Design review of a nanobody against Cas2

The target was the bacterial CRISPR-associated endoribonuclease Cas2.

Target sequence: MAEKHWHLITYDVRDPKRLRKVARALEGYGTRIQYSVFRCRLDPRAMEKLHWELNKLMEAEDDLLVIPLCPGCAAKVPTHSSGDQSDWGQPPPTFQIL

Starting nanobody, numbered sequentially along the chain: QWQLVESGGGLVQAGGSLRLSCTASGFTYRILFMAWYRQTAGNEREWVAFIVTERYTDYAKSVKGRFTISRDNAKNTVYLQMNSLKPEDTAVYYCATMRNRIKTGESTTYWGQGTPVTVSS

Modelled complex:
């Protein structure tokens, strides 16, 4: 069963018309908490759909950052390490939802 | 050429306070995210706090209530106010930012050089 998690989604869109469209799309998934910042509770399927929608609206010059919020988790720096891996805490990942 | 420059580290007695600063320059885009990490010798860097855009903040459990991250509205400068310091807070403190490019899927983490903090008993 896929579990919903809180995410912060923030963006910098260079064109005012695209900016409005991006904000409108995000309003379907969560609540604006600041200018260009939304808080959304999403499972992986919903995140995948949102990412696809935003990808269609945004251009190469635009920035999107998705920050998973994990209550009680400590963020950890990505490192190249073989053999011993801990799944405790993650940095806010820079990740794509494909 | 981009830079992240930390400052404000030093030696302080337990129970004391320090304020760290990180100034970003040379970035060709608006920085959306700034964070502080810390590292002790032989260990991985540990996340401490982040700020998104202007005001959304979050903290590692070990520092919540004692540390405050903030940002100057007019600047690319982020601060970490560290109060009620403990010997366990001794580390090199790094500021960091991240960028994601939605169209290419590229992601990059940018690190500062670090500023050492020592908290003595």

All structures and binding effects here were predicted from modelled interfaces, not measured.

The first step combined Tyr56Trp and Gly105Met. In the starting nanobody, the initial reference, CDR2 residue Tyr56 rested against target Leu8 and Ile33, while Gly105 in CDR3 had no consistent partner. The variant was predicted to be strongly affinity-lowering and was dropped. It could not be placed reliably on Cas2, and neither substitution could be blamed alone.

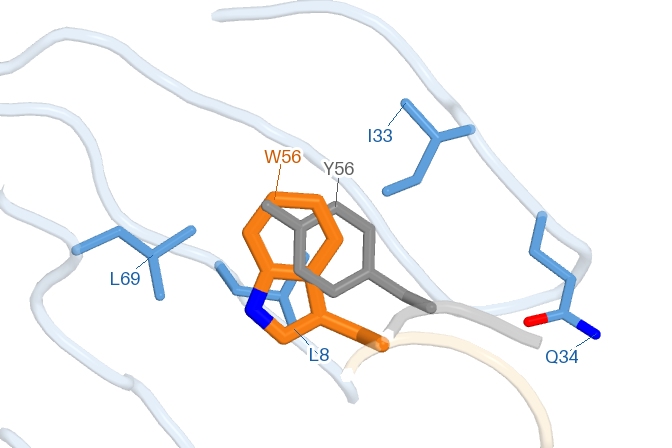
Tyr56Trp near target Leu8 and Ile33, with the old side chain gray, the new one orange and target residues blue. In every panel, a dashed line is a polar contact in that particular model; the text follows the consensus of the predictions, so the two can differ.

Next came Asn100Tyr and Ser107Tyr in CDR3. Asn100 had only grazed target Asp63, Leu64, Leu65 and Phe95, and Ser107 target Thr94. Predicted affinity was higher, and this variant became the reference. Tyr100 hydrogen-bonded to target His51 and lay against it and Leu64, while Tyr107 merely brushed target Leu65. The binder also shifted, bringing its Tyr29 and Leu32 against target Asp63. The His51 contact may have helped, though this step did not separate the substitutions.

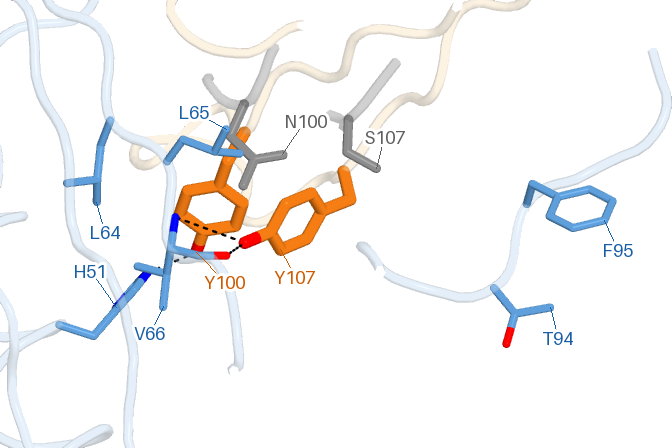
Asn100Tyr and Ser107Tyr with target His51, Leu64, Leu65 and Thr94.

Step three joined Phe50Trp, Tyr100Met and Lys103Asn. Phe50 in CDR2 had touched target Leu8, Tyr100 had held target His51, and Lys103 in CDR3 had hydrogen-bonded to the target backbone at Asn55 and Met58. Modelled binding was much weaker, so the reference stood. No dependable complex emerged to show which change mattered.

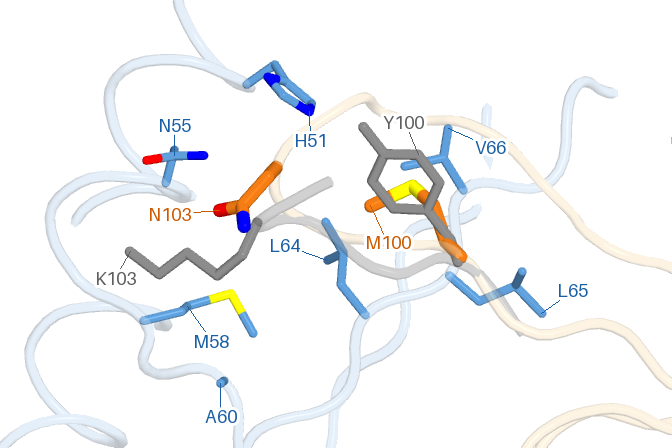
Tyr100Met and Lys103Asn overlaid on the reference pose, near target His51, Asn55 and Met58.

Tyr29Gly removed a CDR1 ring that had leaned on target Asp63. Introducing it was predicted to lower binding, and it was discarded. Gly29 only skimmed target Asp12 and Arg14. Binder Arg30 gained a backbone hydrogen bond to Asp12, apparently too little to offset the lost packing or glycine's added flexibility.

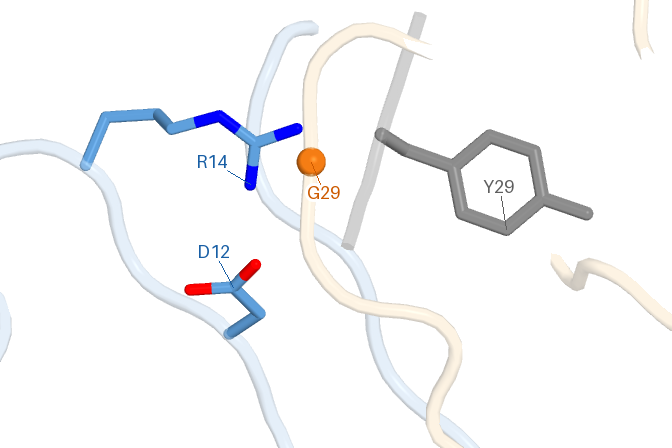
Tyr29Gly near target Asp12 and Arg14, with the old binder overlaid on the new pose.

Phe50Tyr added a hydroxyl to the ring beside target Leu8. With it in place, the target was expected to be engaged about as well as by the reference, which kept Phe50. The binder moved, leaving Tyr50 in light contact with target Ile67, Pro68 and Leu69, whose nonpolar side chains probably offered the hydroxyl little.

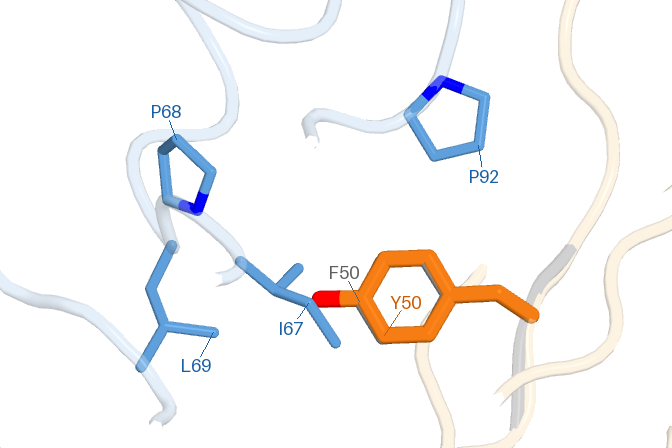
Phe50Tyr near target Ile67, Pro68 and Leu69, with the old binder overlaid on the new pose.

Step six paired Arg30Tyr with Tyr56Ser. Arg30 in CDR1 had lain against target Asp12, while Tyr56 had covered target Leu8 and Ile33 and made a backbone hydrogen bond to Gln34. The model expected binding to fall sharply, and the pair was rejected. No trustworthy placement was found. Losing either a positive charge beside an aspartate or a ring over hydrophobic residues could have contributed.

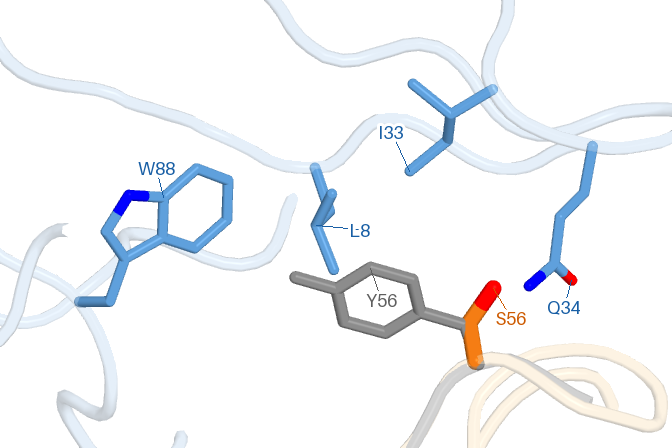
Tyr56Ser overlaid on the reference pose, near target Leu8, Ile33 and Gln34.

Arg55Gly and Ile102Glu followed. Arg55 in CDR2 had scarcely reached target Gln34, while Ile102 in CDR3 had nestled among target His51, Leu54, Asn55, Met58 and Leu64. The variant was predicted to be roughly affinity-preserving and was not adopted. Glu102 kept those neighbours and hydrogen-bonded to His51. As the binder shifted, its Glu54 replaced Thr53 in bonding to target Gln34, and its Tyr100 lost packing against His51. Gains and losses may have cancelled.

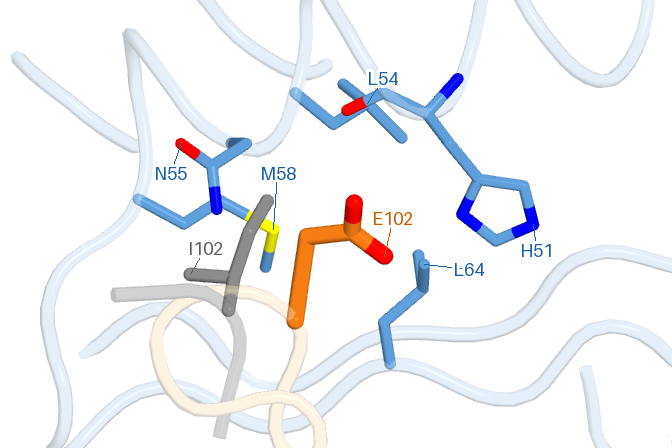
Ile102Glu among target His51, Leu54, Asn55, Met58 and Leu64.

Step eight introduced Arg55Gln, Tyr56Ile and Lys103Arg, changing the residues beside target Gln34, over target Leu8 and Ile33, and bonded to the target's Asn55 and Met58 backbone, respectively. Computed affinity was far below that of the reference, which was retained. Without a credible docked structure, contacts could not explain the loss.

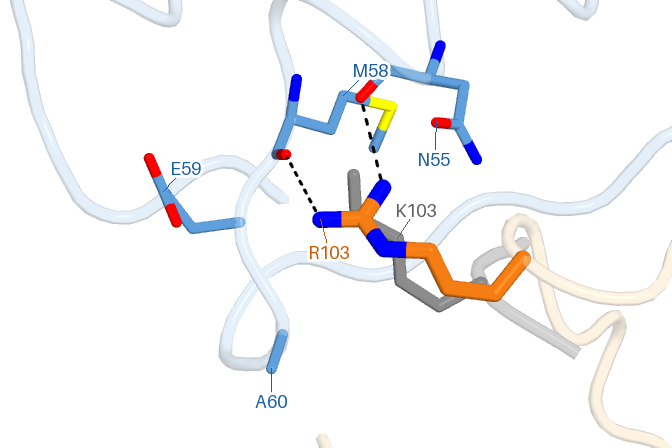
Lys103Arg with target Asn55, Met58, Glu59 and Ala60.

Tyr100Phe removed just the hydroxyl from the residue that hydrogen-bonded to target His51. Predicted binding was weaker, and tyrosine stayed. Phe100 still touched target His51 and Leu64, but the bond was gone, the binder moved, and its Ile102 lost contact with Leu64. This suggested that the hydroxyl contributed something beyond the ring's packing.

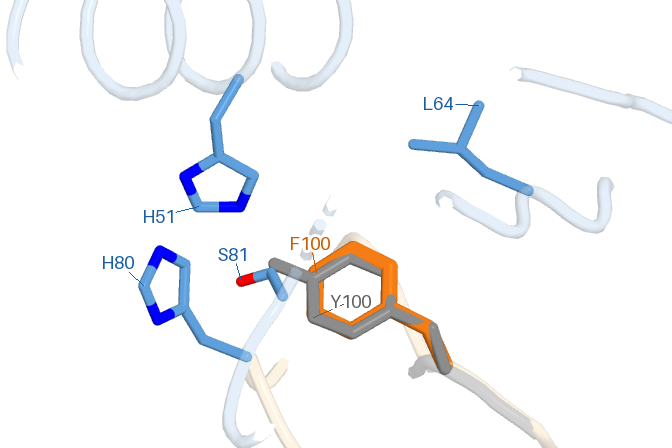
Tyr100Phe near target His51 and Leu64, with the old binder overlaid on the new pose.

Tyr100Ile and Tyr107Asn replaced both the ring against target His51 and Leu64 and the one brushing target Leu65. Introducing them was predicted to lower binding, and neither was kept. In a shifted pose, Ile100 bonded backbone to backbone with target Leu64 and also touched Leu65, Phe95 and Ile97, while Asn107 bonded to the target's Phe95 backbone. These gains apparently did not repay losses that included the His51 bond and binder Ile102's backbone bond to target Asn55.

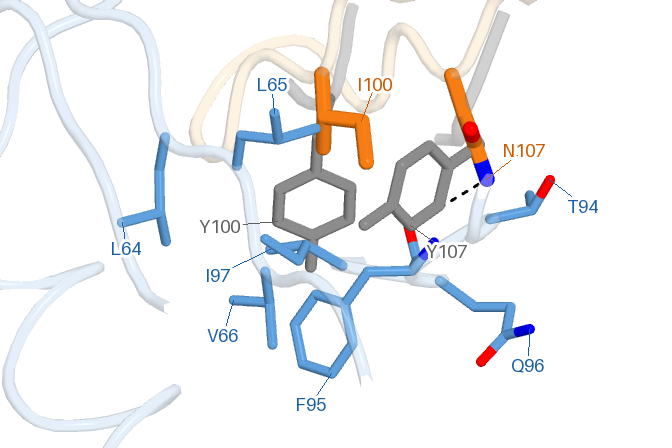
Tyr100Ile and Tyr107Asn with target Leu64, Leu65, Phe95 and Ile97.

Tyr100Thr put a short polar side chain where the ring had met target His51 and Leu64. In the model, the target was engaged far worse than by the reference, which stood. Thr100 hydrogen-bonded to the Leu64 backbone, but the binder shifted and its Ile102 lost target His51 and Leu54. Threonine was probably too short to stand in for tyrosine, despite also carrying a hydroxyl.

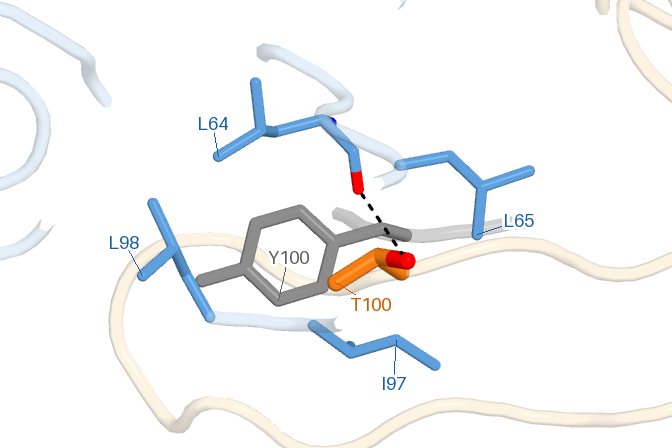
Tyr100Thr near target Leu64 and Leu65, with the old binder overlaid on the new pose.

Step twelve altered CDR2 with Thr53Gly, Arg55Asp and Asp58Glu. Thr53 had hydrogen-bonded to target Gln34 and touched Val37, Arg55 had grazed Gln34, and Asp58 had lacked a stable contact. The model expected binding to rise, and all three entered the reference. With the binder repositioned, Gly53 hardly met Gln34, but Asp55 hydrogen-bonded to it, and binder Val52 and Glu54 added backbone bonds to it. The longer Glu58 reached target Ile97. A closer fit around Gln34 was a plausible cause, though no substitution was isolated.

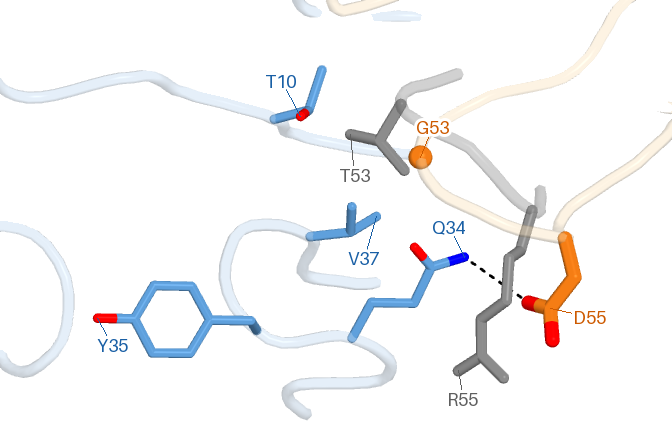
Thr53Gly and Arg55Asp with target Thr10, Gln34, Tyr35 and Val37.

Phe33Ser and Gly53Tyr came next. Phe33 in CDR1 had sat against target Leu65, Ile67 and Phe95, and Gly53 lay near target Gln34. The variant was predicted to be severely affinity-lowering and was set aside. Its placement was uncertain, so uncovering the hydrophobic patch and crowding Gln34 remained only possible explanations.

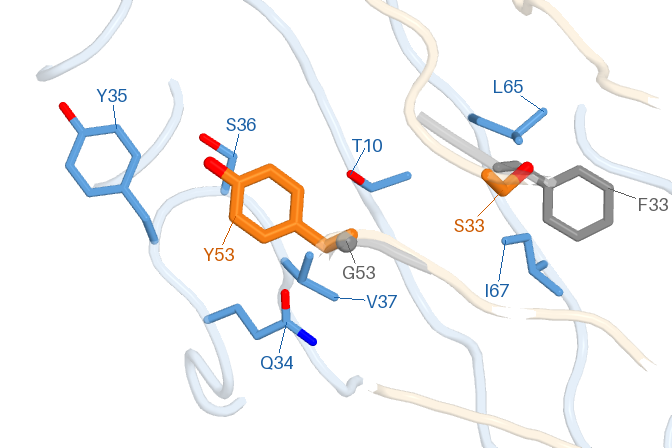
Gly53Tyr and Phe33Ser overlaid on the reference pose, near target Gln34, Leu65 and Ile67.

Tyr56Phe took the hydroxyl off the ring now covering target Leu8, Ile33 and Leu69. Predicted affinity seemed about the same as that of the reference, which kept tyrosine. Despite a change in pose, Phe56 met the same residues, suggesting that the ring did the work here.

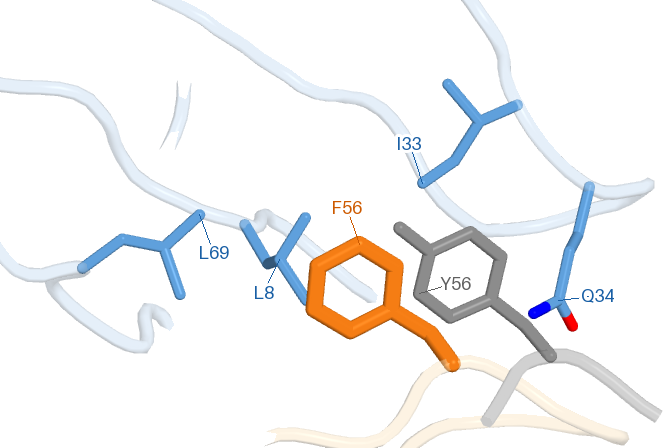
Tyr56Phe with target Leu8, Ile33, Gln34 and Leu69.

Gly105Tyr added a large side chain where CDR3 had only skirted target Asp87. Modelled binding was essentially unchanged, and glycine stayed. Tyr105 reached target His51 and Gly83, and binder Trp111 met target Val77, while binder Tyr56 lost target Leu69. There seemed to be room for a ring, but no net benefit.

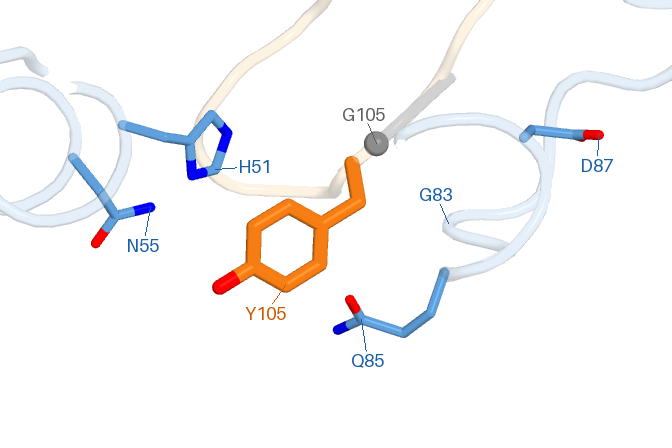
Gly105Tyr with target His51, Gly83 and Asp87.

Phe33Leu placed a smaller hydrophobic residue where the ring had touched target Leu65, Ile67 and Phe95. Introducing it was predicted to raise binding, and the variant became the reference. Leu33 kept the same partners, while binder Val52 lost target Ile67 and binder Tyr56 lost target Leu69. Leucine may have fitted more comfortably, but the contacts did not explain the gain.

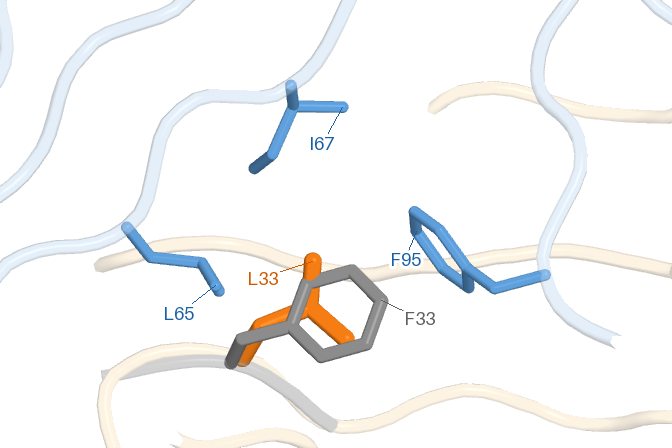
Phe33Leu with target Leu65, Ile67 and Phe95.

Step seventeen combined Tyr100Val, Lys103Tyr and Tyr107Trp. Tyr100 had contacted target His51, Leu64 and Trp88, Lys103 the target's Asn55 and Met58 backbone, and Tyr107 target Pro92. With these substitutions, predicted engagement was far worse than for the reference, and they were dropped. Val100 only grazed target Leu64 and Leu65, Tyr103 kept the Met58 bond but not the Asn55 one, and Trp107 met target Leu65. The binder moved, and its framework Trp47 lost target Phe95 and Gln96. Losing Tyr100 fitted earlier declines, although its share was unknown.

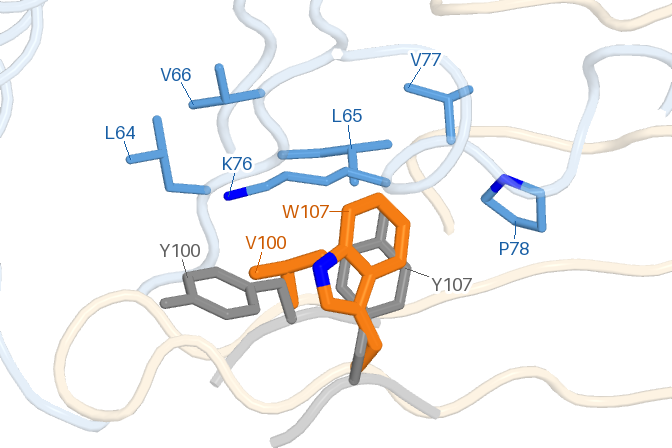
Tyr107Trp and Tyr100Val near target Leu64 and Leu65, with the old binder overlaid on the new pose.

Ile102Tyr enlarged the residue lodged among target His51, Leu54, Asn55, Met58 and Leu64. The model expected binding to fall, and isoleucine was retained. Tyr102 hydrogen-bonded to His51 and reached target Trp88, but gave up Leu64 and the backbone bond to Asn55. Binder Tyr100 also lost its hold on His51 and Leu64, suggesting that the two rings competed for one site.

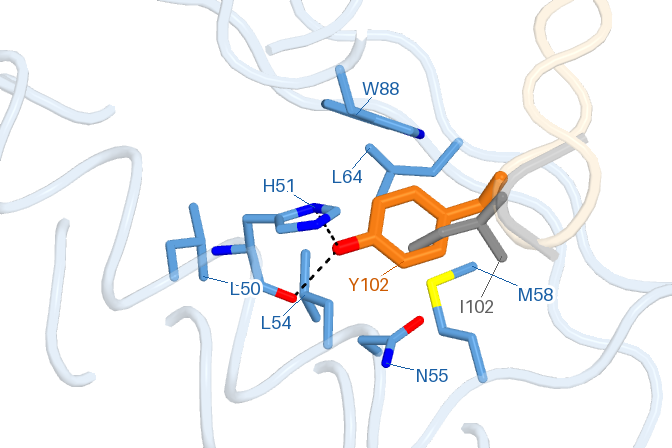
Ile102Tyr with target His51, Leu54, Asn55, Met58 and Trp88.

The best design carried Phe33Leu, Thr53Gly, Arg55Asp, Asp58Glu, Asn100Tyr and Ser107Tyr. Its predicted binding was far better than that of the starting nanobody, and its interface was modelled with confidence.

Final sequence: QWQLVESGGGLVQAGGSLRLSCTASGFTYRILLMAWYRQTAGNEREWVAFIVGEDYTEYAKSVKGRFTISRDNAKNTVYLQMNSLKPEDTAVYYCATMRYRIKTGEYTTYWGQGTPVTVSS

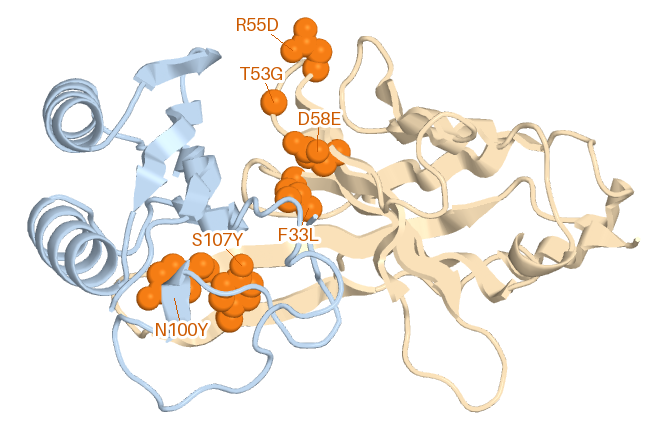
The final complex, with Cas2 pale blue, the nanobody pale orange and side chains that differ from the start as orange spheres.

In CDR3, the predictions favored tyrosine at binder position 100, with its ring against target His51 and Leu64 and a hydrogen bond to His51. Position 102 suited a medium-sized side chain against the target's Leu54 and Met58: isoleucine served, and glutamate was tolerated alongside Arg55Gly. Binder Arg99 formed a salt bridge with target Asp63 but was never varied. Binder Lys103 bonded to the target backbone and was replaced only in combinations, all unfavorable.

Elsewhere, the predictions favored hydrophobic cover for the target's strands, with leucine at binder position 33 against Leu65 and Ile67, and tyrosine or phenylalanine at 56 over Leu8 and Ile33. Either ring also served at 50. They favored binder Gly53, Asp55 and Glu58 as a set, which brought hydrogen bonds around target Gln34 and contact with target Ile97. They argued against replacing the binder's Tyr100, crowding it with a tyrosine at 102, or reducing Tyr29 to glycine.